Mutating a minibinder against a bacterial pyridoxamine 5'-phosphate oxidase N-terminal domain-containing protein

A histidine marks this site, set in a loop just after a leucine and a phenylalanine, where it offers both a ring to lean against and hydrogen-bonding partners. The target is a bacterial pyridoxamine 5'-phosphate oxidase N-terminal domain-containing protein, possibly one domain of it, and the binder is a helical miniprotein of 77 residues. Every structure and binding outcome here is a computed prediction, and none comes from an assay.

Target sequence: MMNEQVKKILENNLWEAATVCSKGFPNVVPVGFKAVLDDGRLAIGDVFLKQTLENIEANHRIAISAFDPKTTEGYQIKGRADYVTDGPVVEKFKALAEELFHGACTTKGAVIITPEKIVVTTPGPDNKKILPLE

Starting binder: SKLKESFRGILADLQGSVEITFPLGQALQYIIEKLGPDEEVKRAIEERLASTDSPLVKQVARNLLAVWEQVKAEANN

Predicted complex (target, then binder):
Amino acid sequence: MMNEQVKKILENNLWEAATVCSKGFPNVVPVGFKAVLDDGRLAIGDVFLKQTLENIEANHRIAISAFDPKTTEGYQIKGRADYVTDGPVVEKFKALAEELFHGACTTKGAVIITPEKIVVTTPGPDNKKILPLE
Amino acid sequence: SKLKESFRGILADLQGSVEITFPLGQALQYIIEKLGPDEEVKRAIEERLASTDSPLVKQVARNLLAVWEQVKAEANN
Repeated sequence: MMNEQVKKILENNLWEAATVCSKGFPNVVPVGFKAVLDDGRLAIGDVFLKQTLENIEANHRIAISAFDPKTTEGYQIKGRADYVTDGPVVEKFKALAEELFHGACTTKGAVIITPEKIVVTTPGPDNKKILPLE
Repeated sequence: SKLKESFRGILADLQGSVEITFPLGQALQYIIEKLGPDEEVKRAIEERLASTDSPLVKQVARNLLAVWEQVKAEANN
């Protein structure tokens, strides 16, 4: 289960998704087609992903940064990323894509992110604290 | 025709929320690039630009017109 404050920030703001290629070159892209799953994993719907997918297939590493610009509340989630092309998460994103994109495009799959470390990025007394995974 | 209807629907759904408008903008650019320099598409963008008070939606519409112009220029080469 995802901490409720972290979940609120992730659901209501864009994510910056960071990955690295096998040579160590970073890639960082904004992501808006995404979800927090009921079991505390994160998901990104694949409509337009290219370099991010190549990097994930090579090493399964990802970091997500998100924050609320109105409050500065923010978090970094580091974890393992796995790409899937079927199953209930993919079906959820297909339904969302139909609604959001009026049938113009659909999801080819989903990146499933299993959190391994959640860091508070909010300036203040909790900055850099590591939150428990539950 | 179906793709043009989708384009108009997505344009209408643009709003002042970056979280929602960012993925919609990506889809709109994709459609412009697929259809080429279609005058109906340009007109739809211009109408959306004229119909909104949202600074974010105006900026996205202006960016999409620039994409449309690039697609037109490339088709003429």

The binder's helix 1 lies along the histidine loop: L3 touches target A104, S6 hydrogen-bonds to the backbone of target H102, I10 meets target F101 and H102, and D13 also hydrogen-bonds to H102. On helix 2, V18 and F22 cover target L14, E19 forms a salt bridge with target K34, and P23 sits against target G32. Further along, L24 and A27 meet target F101, Q26 and Y30 meet target F48, and I31 reaches target A104. Mutations are always in the binder, and each mutant is built on and compared with the current lead, initially the starting design.

1. Computed against the current lead, L3->D, Q26->F and Y30->L are strongly negative for binding. The original leucine touches target A104, and the glutamine and tyrosine lie against target F48. The mutant has no reliably modelled placement, so its contacts cannot be read. A charge beside the alanine and reshaped packing around the phenylalanine are both possible causes. The mutations are dropped.

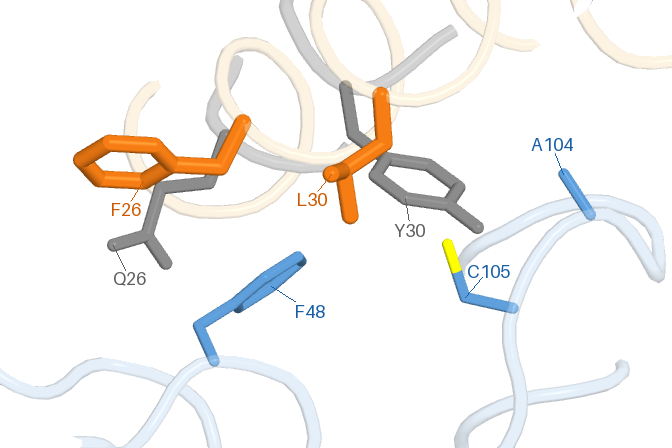
Y30->L and Q26->F near target F48, A104 and C105, with old side chains gray, new ones orange and target residues blue. Throughout, dashed lines are the polar contacts of just the one model drawn; the discussion ignores those that don't recur across predictions.

2. For V60->T, predicted affinity is flagged as flat. This helix 4 position makes no consistent contact with the target as either residue. Threonine is close to valine in shape, which probably makes the swap easy to absorb. The lead keeps V60.

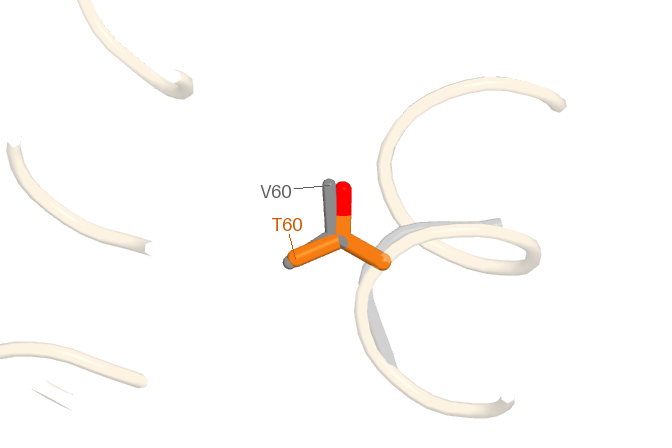
V60->T, with no target residue close enough to be drawn.

3. What I10->M, Q15->P and E19->I produce is essentially unaltered predicted binding. Methionine keeps the contacts with target F101 and H102, and loop position 15 stays clear of the target. I19 gives up the salt bridge to target K34, retains target N12 and N13, and adds target G32. Binder P23 and A27 gain contacts while L24 loses target F101. New packing may offset the lost charge pair. The lead is unchanged.

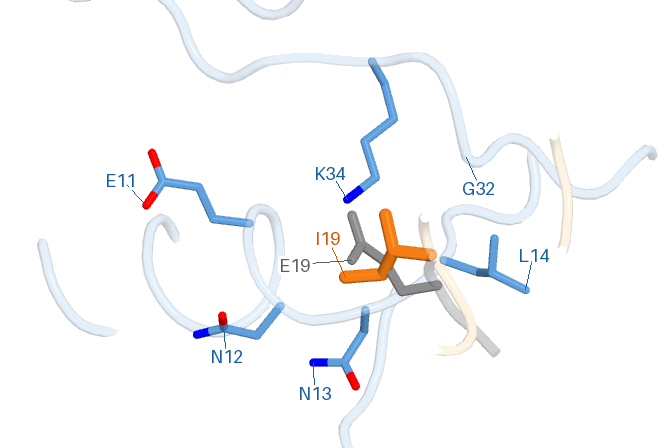
E19->I among target N12, N13, L14, G32 and K34.

4. Where S6->V, E19->D and I31->L are made, predicted affinity falls sharply. Valine stays against target H102 and A104 but has no hydroxyl for the backbone hydrogen bond. The shorter aspartate no longer pairs with target K34. L31 still meets target A104, though binder L3 loses it. The missing polar links are plausible causes, but their effects are not separated. None is kept.

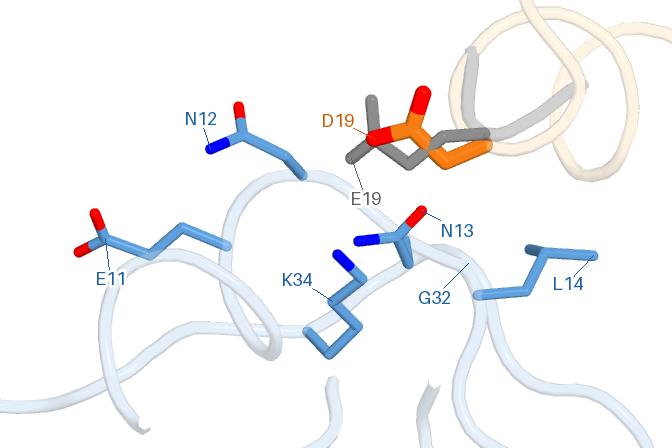
E19->D near target N12, N13 and K34.

5. Introduced together, F22->W, P23->V and Y30->M loosen predicted binding. Tryptophan covers the same target L14 and P30, and valine adds target F101 to its G32 contact. M30 leaves target F48 for C105, while binder V18 and E19 lose their packing against target N12, N13 and L14. The larger ring may displace its neighbours, or the loss of F48 may matter more. The lead stands.

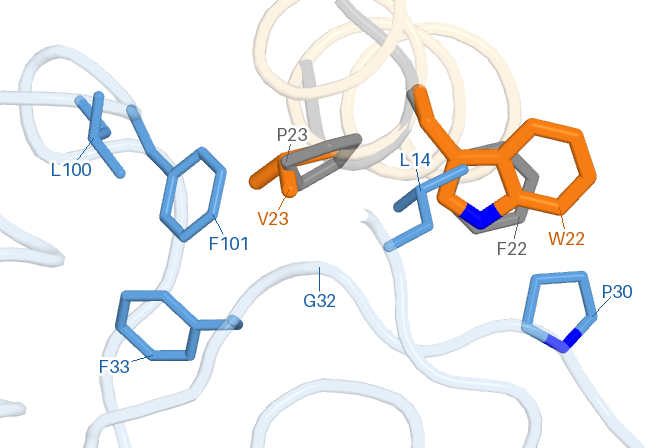
P23->V and F22->W beside target L14, P30, G32 and F101.

6. Computed against the current lead, F7->L, I10->M and P23->T are positive for binding. Position 7 has no lasting target contact before or after. M10 keeps target F101 but lets go of H102, T23 shifts from target G32 to F101, and binder E19 loses target N12 and N13. Replacing proline may suit helix 2 and its fit against the F101 ring, although no single mutation can be credited. This mutant becomes the current lead.

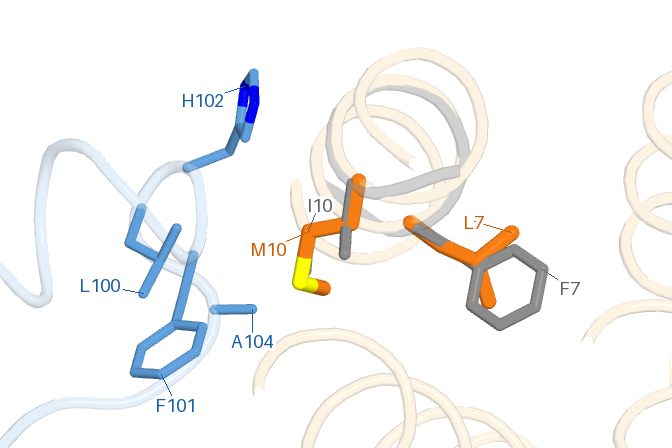
I10->M and F7->L near target L100, F101, H102 and A104.

7. For E19->N, the affinity prediction reads flat. Glutamate touches target L14 and pairs with target K34, whereas asparagine hydrogen-bonds to K34 and to the backbone of target E11. Binder T23 picks up target F33 and L100. A negative charge therefore seems dispensable here, at least when other contacts replace it. The lead keeps E19.

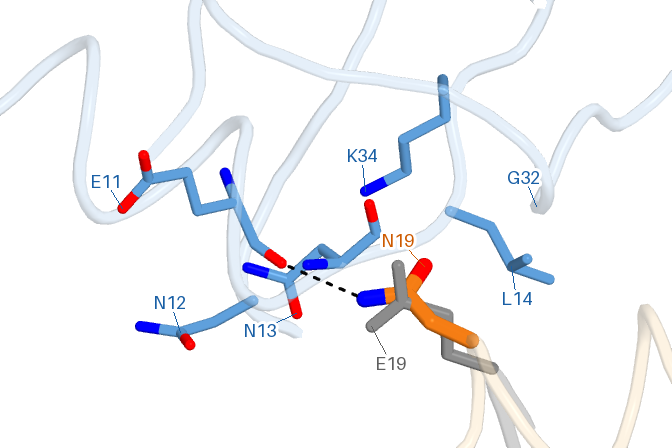
E19->N near target E11, L14 and K34.

8. D13->S, L24->M and A27->V produce weaker predicted binding. Serine loses the hydrogen bond to target H102 and only grazes it. M24 loses target F101 and scarcely reaches L100. V27 adds target C105 to F48 and F101, and binder M10 and T23 also gain contacts, including a hydrogen bond from T23 to the backbone of target F33. These gains apparently fail to cover the losses, and the set is discarded.

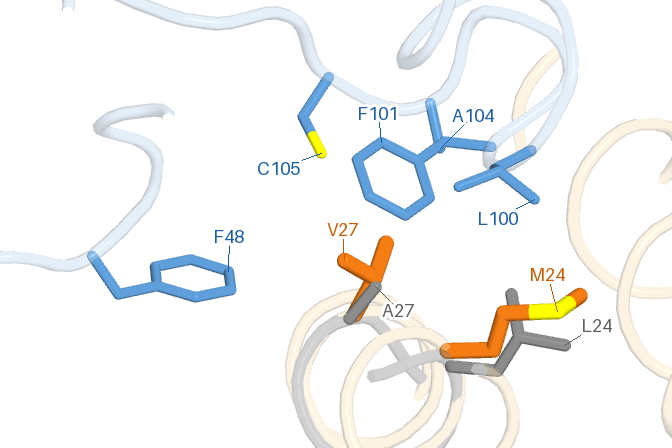
A27->V and L24->M near target F48, L100, F101 and C105.

9. Where S6->Q, T23->L and A27->M are made, predicted affinity slips. Glutamine preserves the hydrogen bond to the backbone of target H102, L23 adds target F33, and M27 adds target C105. However, binder L3 and I31 both lose target A104, and L24 loses target L100. Three larger side chains may be propping the helices away from the surface. The lead is retained.

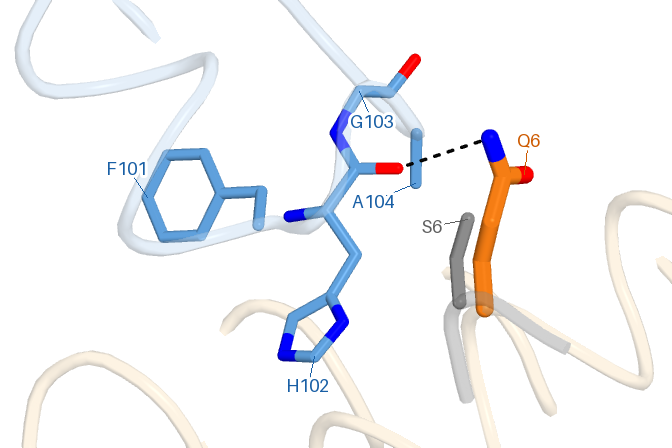
S6->Q beside target F101, H102, G103 and A104.

10. Built into the current lead, V18->P, E19->I and V60->T tighten predicted binding. Position 18 only brushes target L14 as either residue, and position 60 stays off the interface. I19 trades the target K34 salt bridge for contact across target N12, N13, L14 and G32. That broader fit may help, as may proline near the start of helix 2, where it is usually well tolerated. E19->I was also part of the flat mutant 3, so the gain may depend on its company. All three are carried forward.

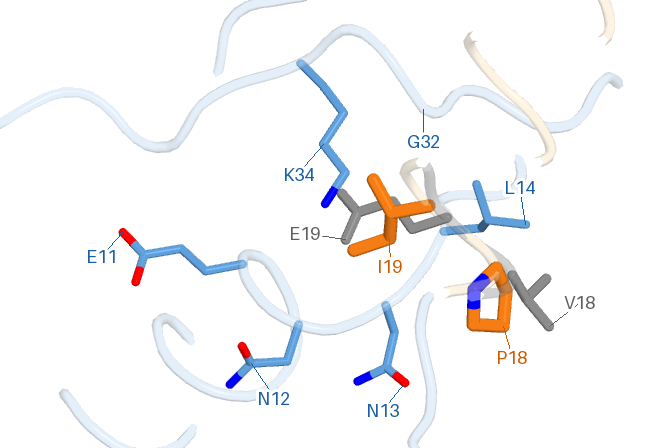
E19->I and V18->P near target N12, N13, L14, G32 and K34.

11. Against the current lead, M10->L, P18->T and I19->H compute as strongly negative for binding. L10 adds target H102 to F101, and position 18 remains marginal at target L14. Histidine hydrogen-bonds to target K34 and keeps N13, but gives up target N12, L14 and G32. Binder T23 gains target G32, while A27 loses target F48. The ring may fit this patch less well than isoleucine, though it is not tested alone. All are dropped.

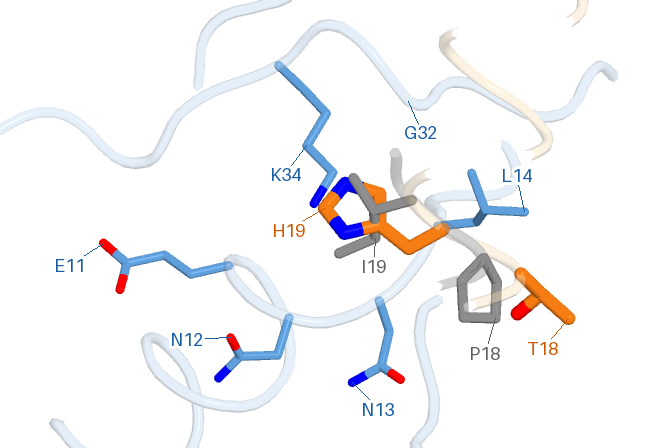
I19->H and P18->T near target N13, L14, G32 and K34.

12. For L24->K, predicted affinity is flagged as down. Leucine rests against target L100 and F101, and lysine exchanges both contacts for a hydrogen bond to the L100 backbone. This single mutation suggests that nonpolar packing on the pair is worth more than the polar link. L24 stays.

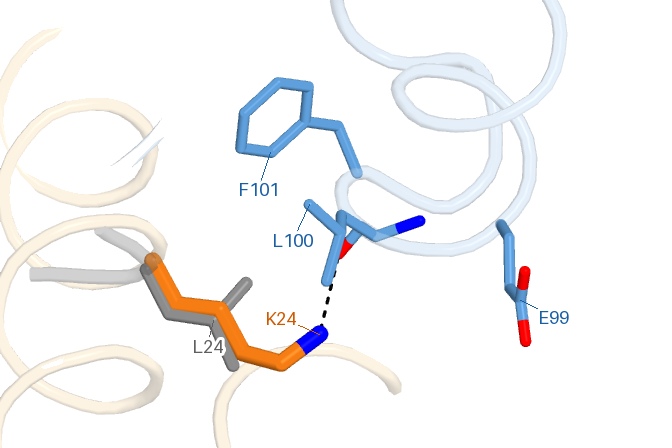
L24->K beside target E99, L100 and F101.

13. What S6->N, I20->L and I31->D produce is much weaker predicted binding. Asparagine keeps the serine's contacts, including the backbone hydrogen bond to target H102, and position 20 still only skims target L100. D31 turns nonpolar contact with target A104 into a faint approach to A104 and C105, and binder L24 loses target L100. A carboxylate beside these uncharged residues may be costly, as may the extra bulk at position 6. The lead is unchanged.

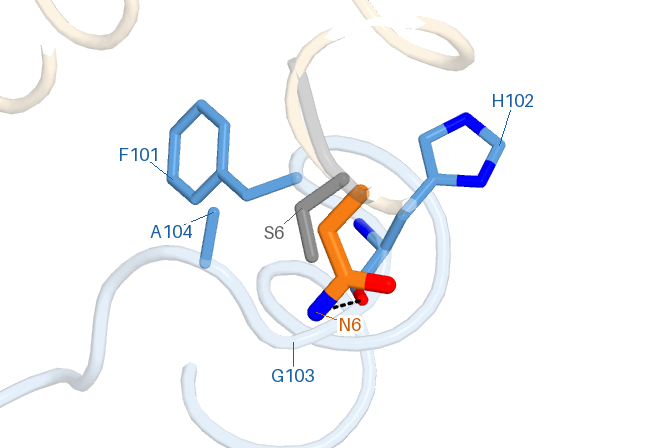
S6->N near target F101, H102, G103 and A104.

14. Where S6->T alone is made, predicted affinity drops steeply. Threonine still touches target H102 but loses the backbone hydrogen bond and target A104, while binder T23 gains target F33. Since the hydroxyl is still present, the added methyl probably prevents it from sitting properly against the loop. S6 stays.

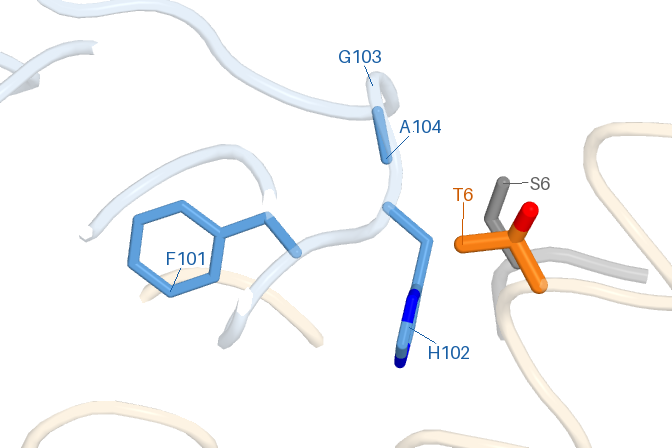
S6->T beside target H102, G103 and A104.

15. Placed in the current lead, L3->F, L24->F and Q26->S greatly loosen predicted binding. The phenylalanines keep the leucines' partners, target A104 for F3 and target L100 and F101 for F24. S26 hardly reaches target F48, which glutamine lies against. That loss and the bulk of the rings may contribute, but the contacts do not explain so large a fall. None is kept.

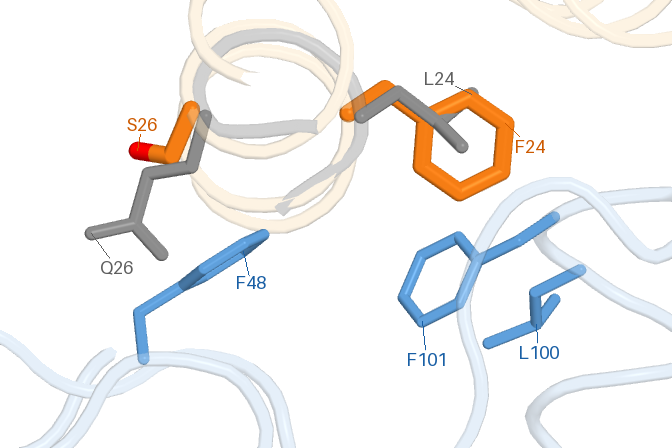
L24->F and Q26->S near target F48, L100 and F101.

16. Computed against the current lead, S6->N, D13->L and A27->V are strongly negative for binding. N6 and L13 both touch target H102, but neither hydrogen-bonds to it as serine and aspartate do. V27 again adds target C105, and binder T23 gains target F33. Losing both polar links to the histidine is a likely contributor. The lead stands.

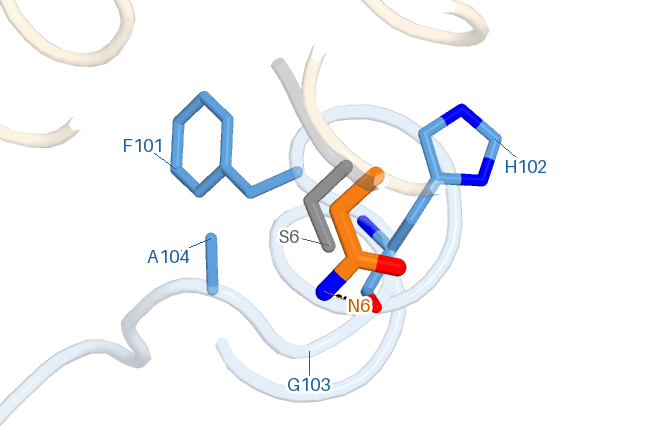
S6->N against target F101, H102 and A104.

17. For L24->F, Y30->V and I31->Y, the affinity prediction is far down. F24 keeps target L100 but loses F101. V30 still meets target F48 with a much smaller side chain, and Y31 extends from target A104 to C105. The new rings may crowd helix 2 while valine covers less of F48, but their shares are unresolved. The set is discarded.

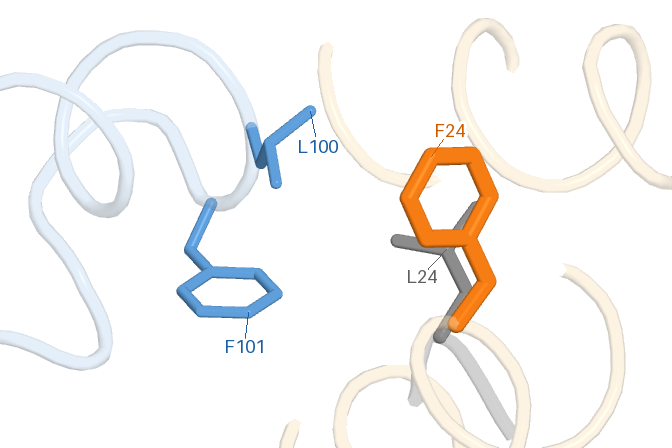
L24->F beside target L100 and F101.

18. I31->V produces tighter predicted binding. Isoleucine rests against target A104, while valine, one carbon smaller, only just reaches it. No added contact explains the gain. One inference is that the smaller side chain lets helix 2 settle more comfortably, consistent with the poorer mutants that carry leucine or tyrosine here. This mutant becomes the current lead.

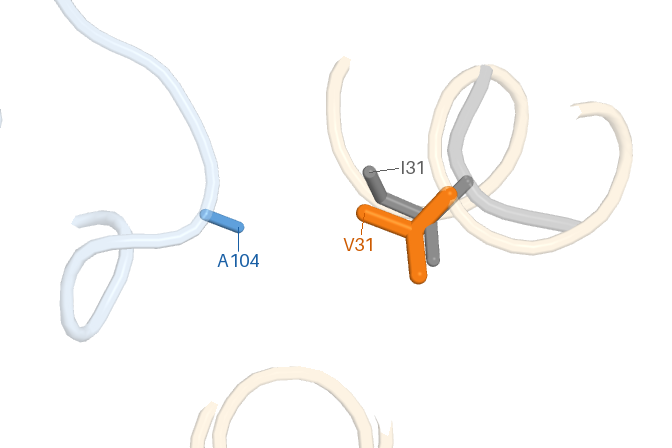
I31->V next to target A104.

19. Where M10->S, Q26->M and Y30->A are made, predicted affinity falls a long way. Serine replaces methionine's packing against target F101 with a hydrogen bond to its backbone. M26 and A30 both still touch target F48, and binder F22 and T23 gain target V31 and F33, respectively. Shrinking positions 10 and 30 probably leaves the two target phenylalanines less covered. The mutations are dropped.

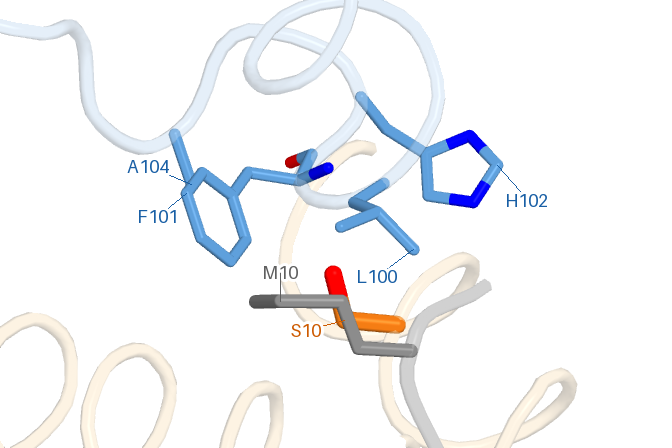
M10->S near target L100, F101, H102 and A104.

The best design is mutant 18, predicted to bind far better than the start and with a confidently modelled interface. It carries F7->L, I10->M, V18->P, E19->I, P23->T, I31->V and V60->T.

Final binder: SKLKESLRGMLADLQGSPIITFTLGQALQYVIEKLGPDEEVKRAIEERLASTDSPLVKQTARNLLAVWEQVKAEANN

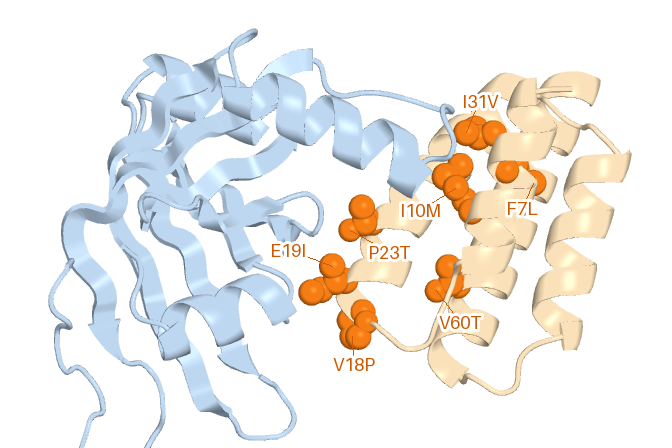
The whole final complex, with the target pale blue, the binder pale orange and side chains that differ from the start shown as orange spheres.

At target H102, the predictions favor a small serine at binder position 6, hydrogen-bonded to the backbone. Threonine alone is very costly, and every mutant with another residue there fares worse, even when the bond survives. Aspartate at binder position 13 supplies a second hydrogen bond, though its value is never isolated.

Around target L100 and F101, the predictions favor close, largely nonpolar packing from binder M10, T23, L24 and A27, with the most direct evidence for leucine at 24. Binder Q26 and Y30 cover target F48, and no mutant that alters either improves. Near target A104, modest aliphatic residues are favored, with leucine at binder position 3 and valine at 31. Binder F22 covers target L14 and P30, and I19 lies along target N12, N13 and L14 with no apparent need for the K34 salt bridge.

The predictions argue against trading nonpolar packing for a backbone hydrogen bond at binder position 24, and perhaps at 10. On evidence from combined mutations only, they also disfavor acidic residues beside target A104, aromatic rings at binder positions 3, 24 and 31, and anything larger than alanine at 27.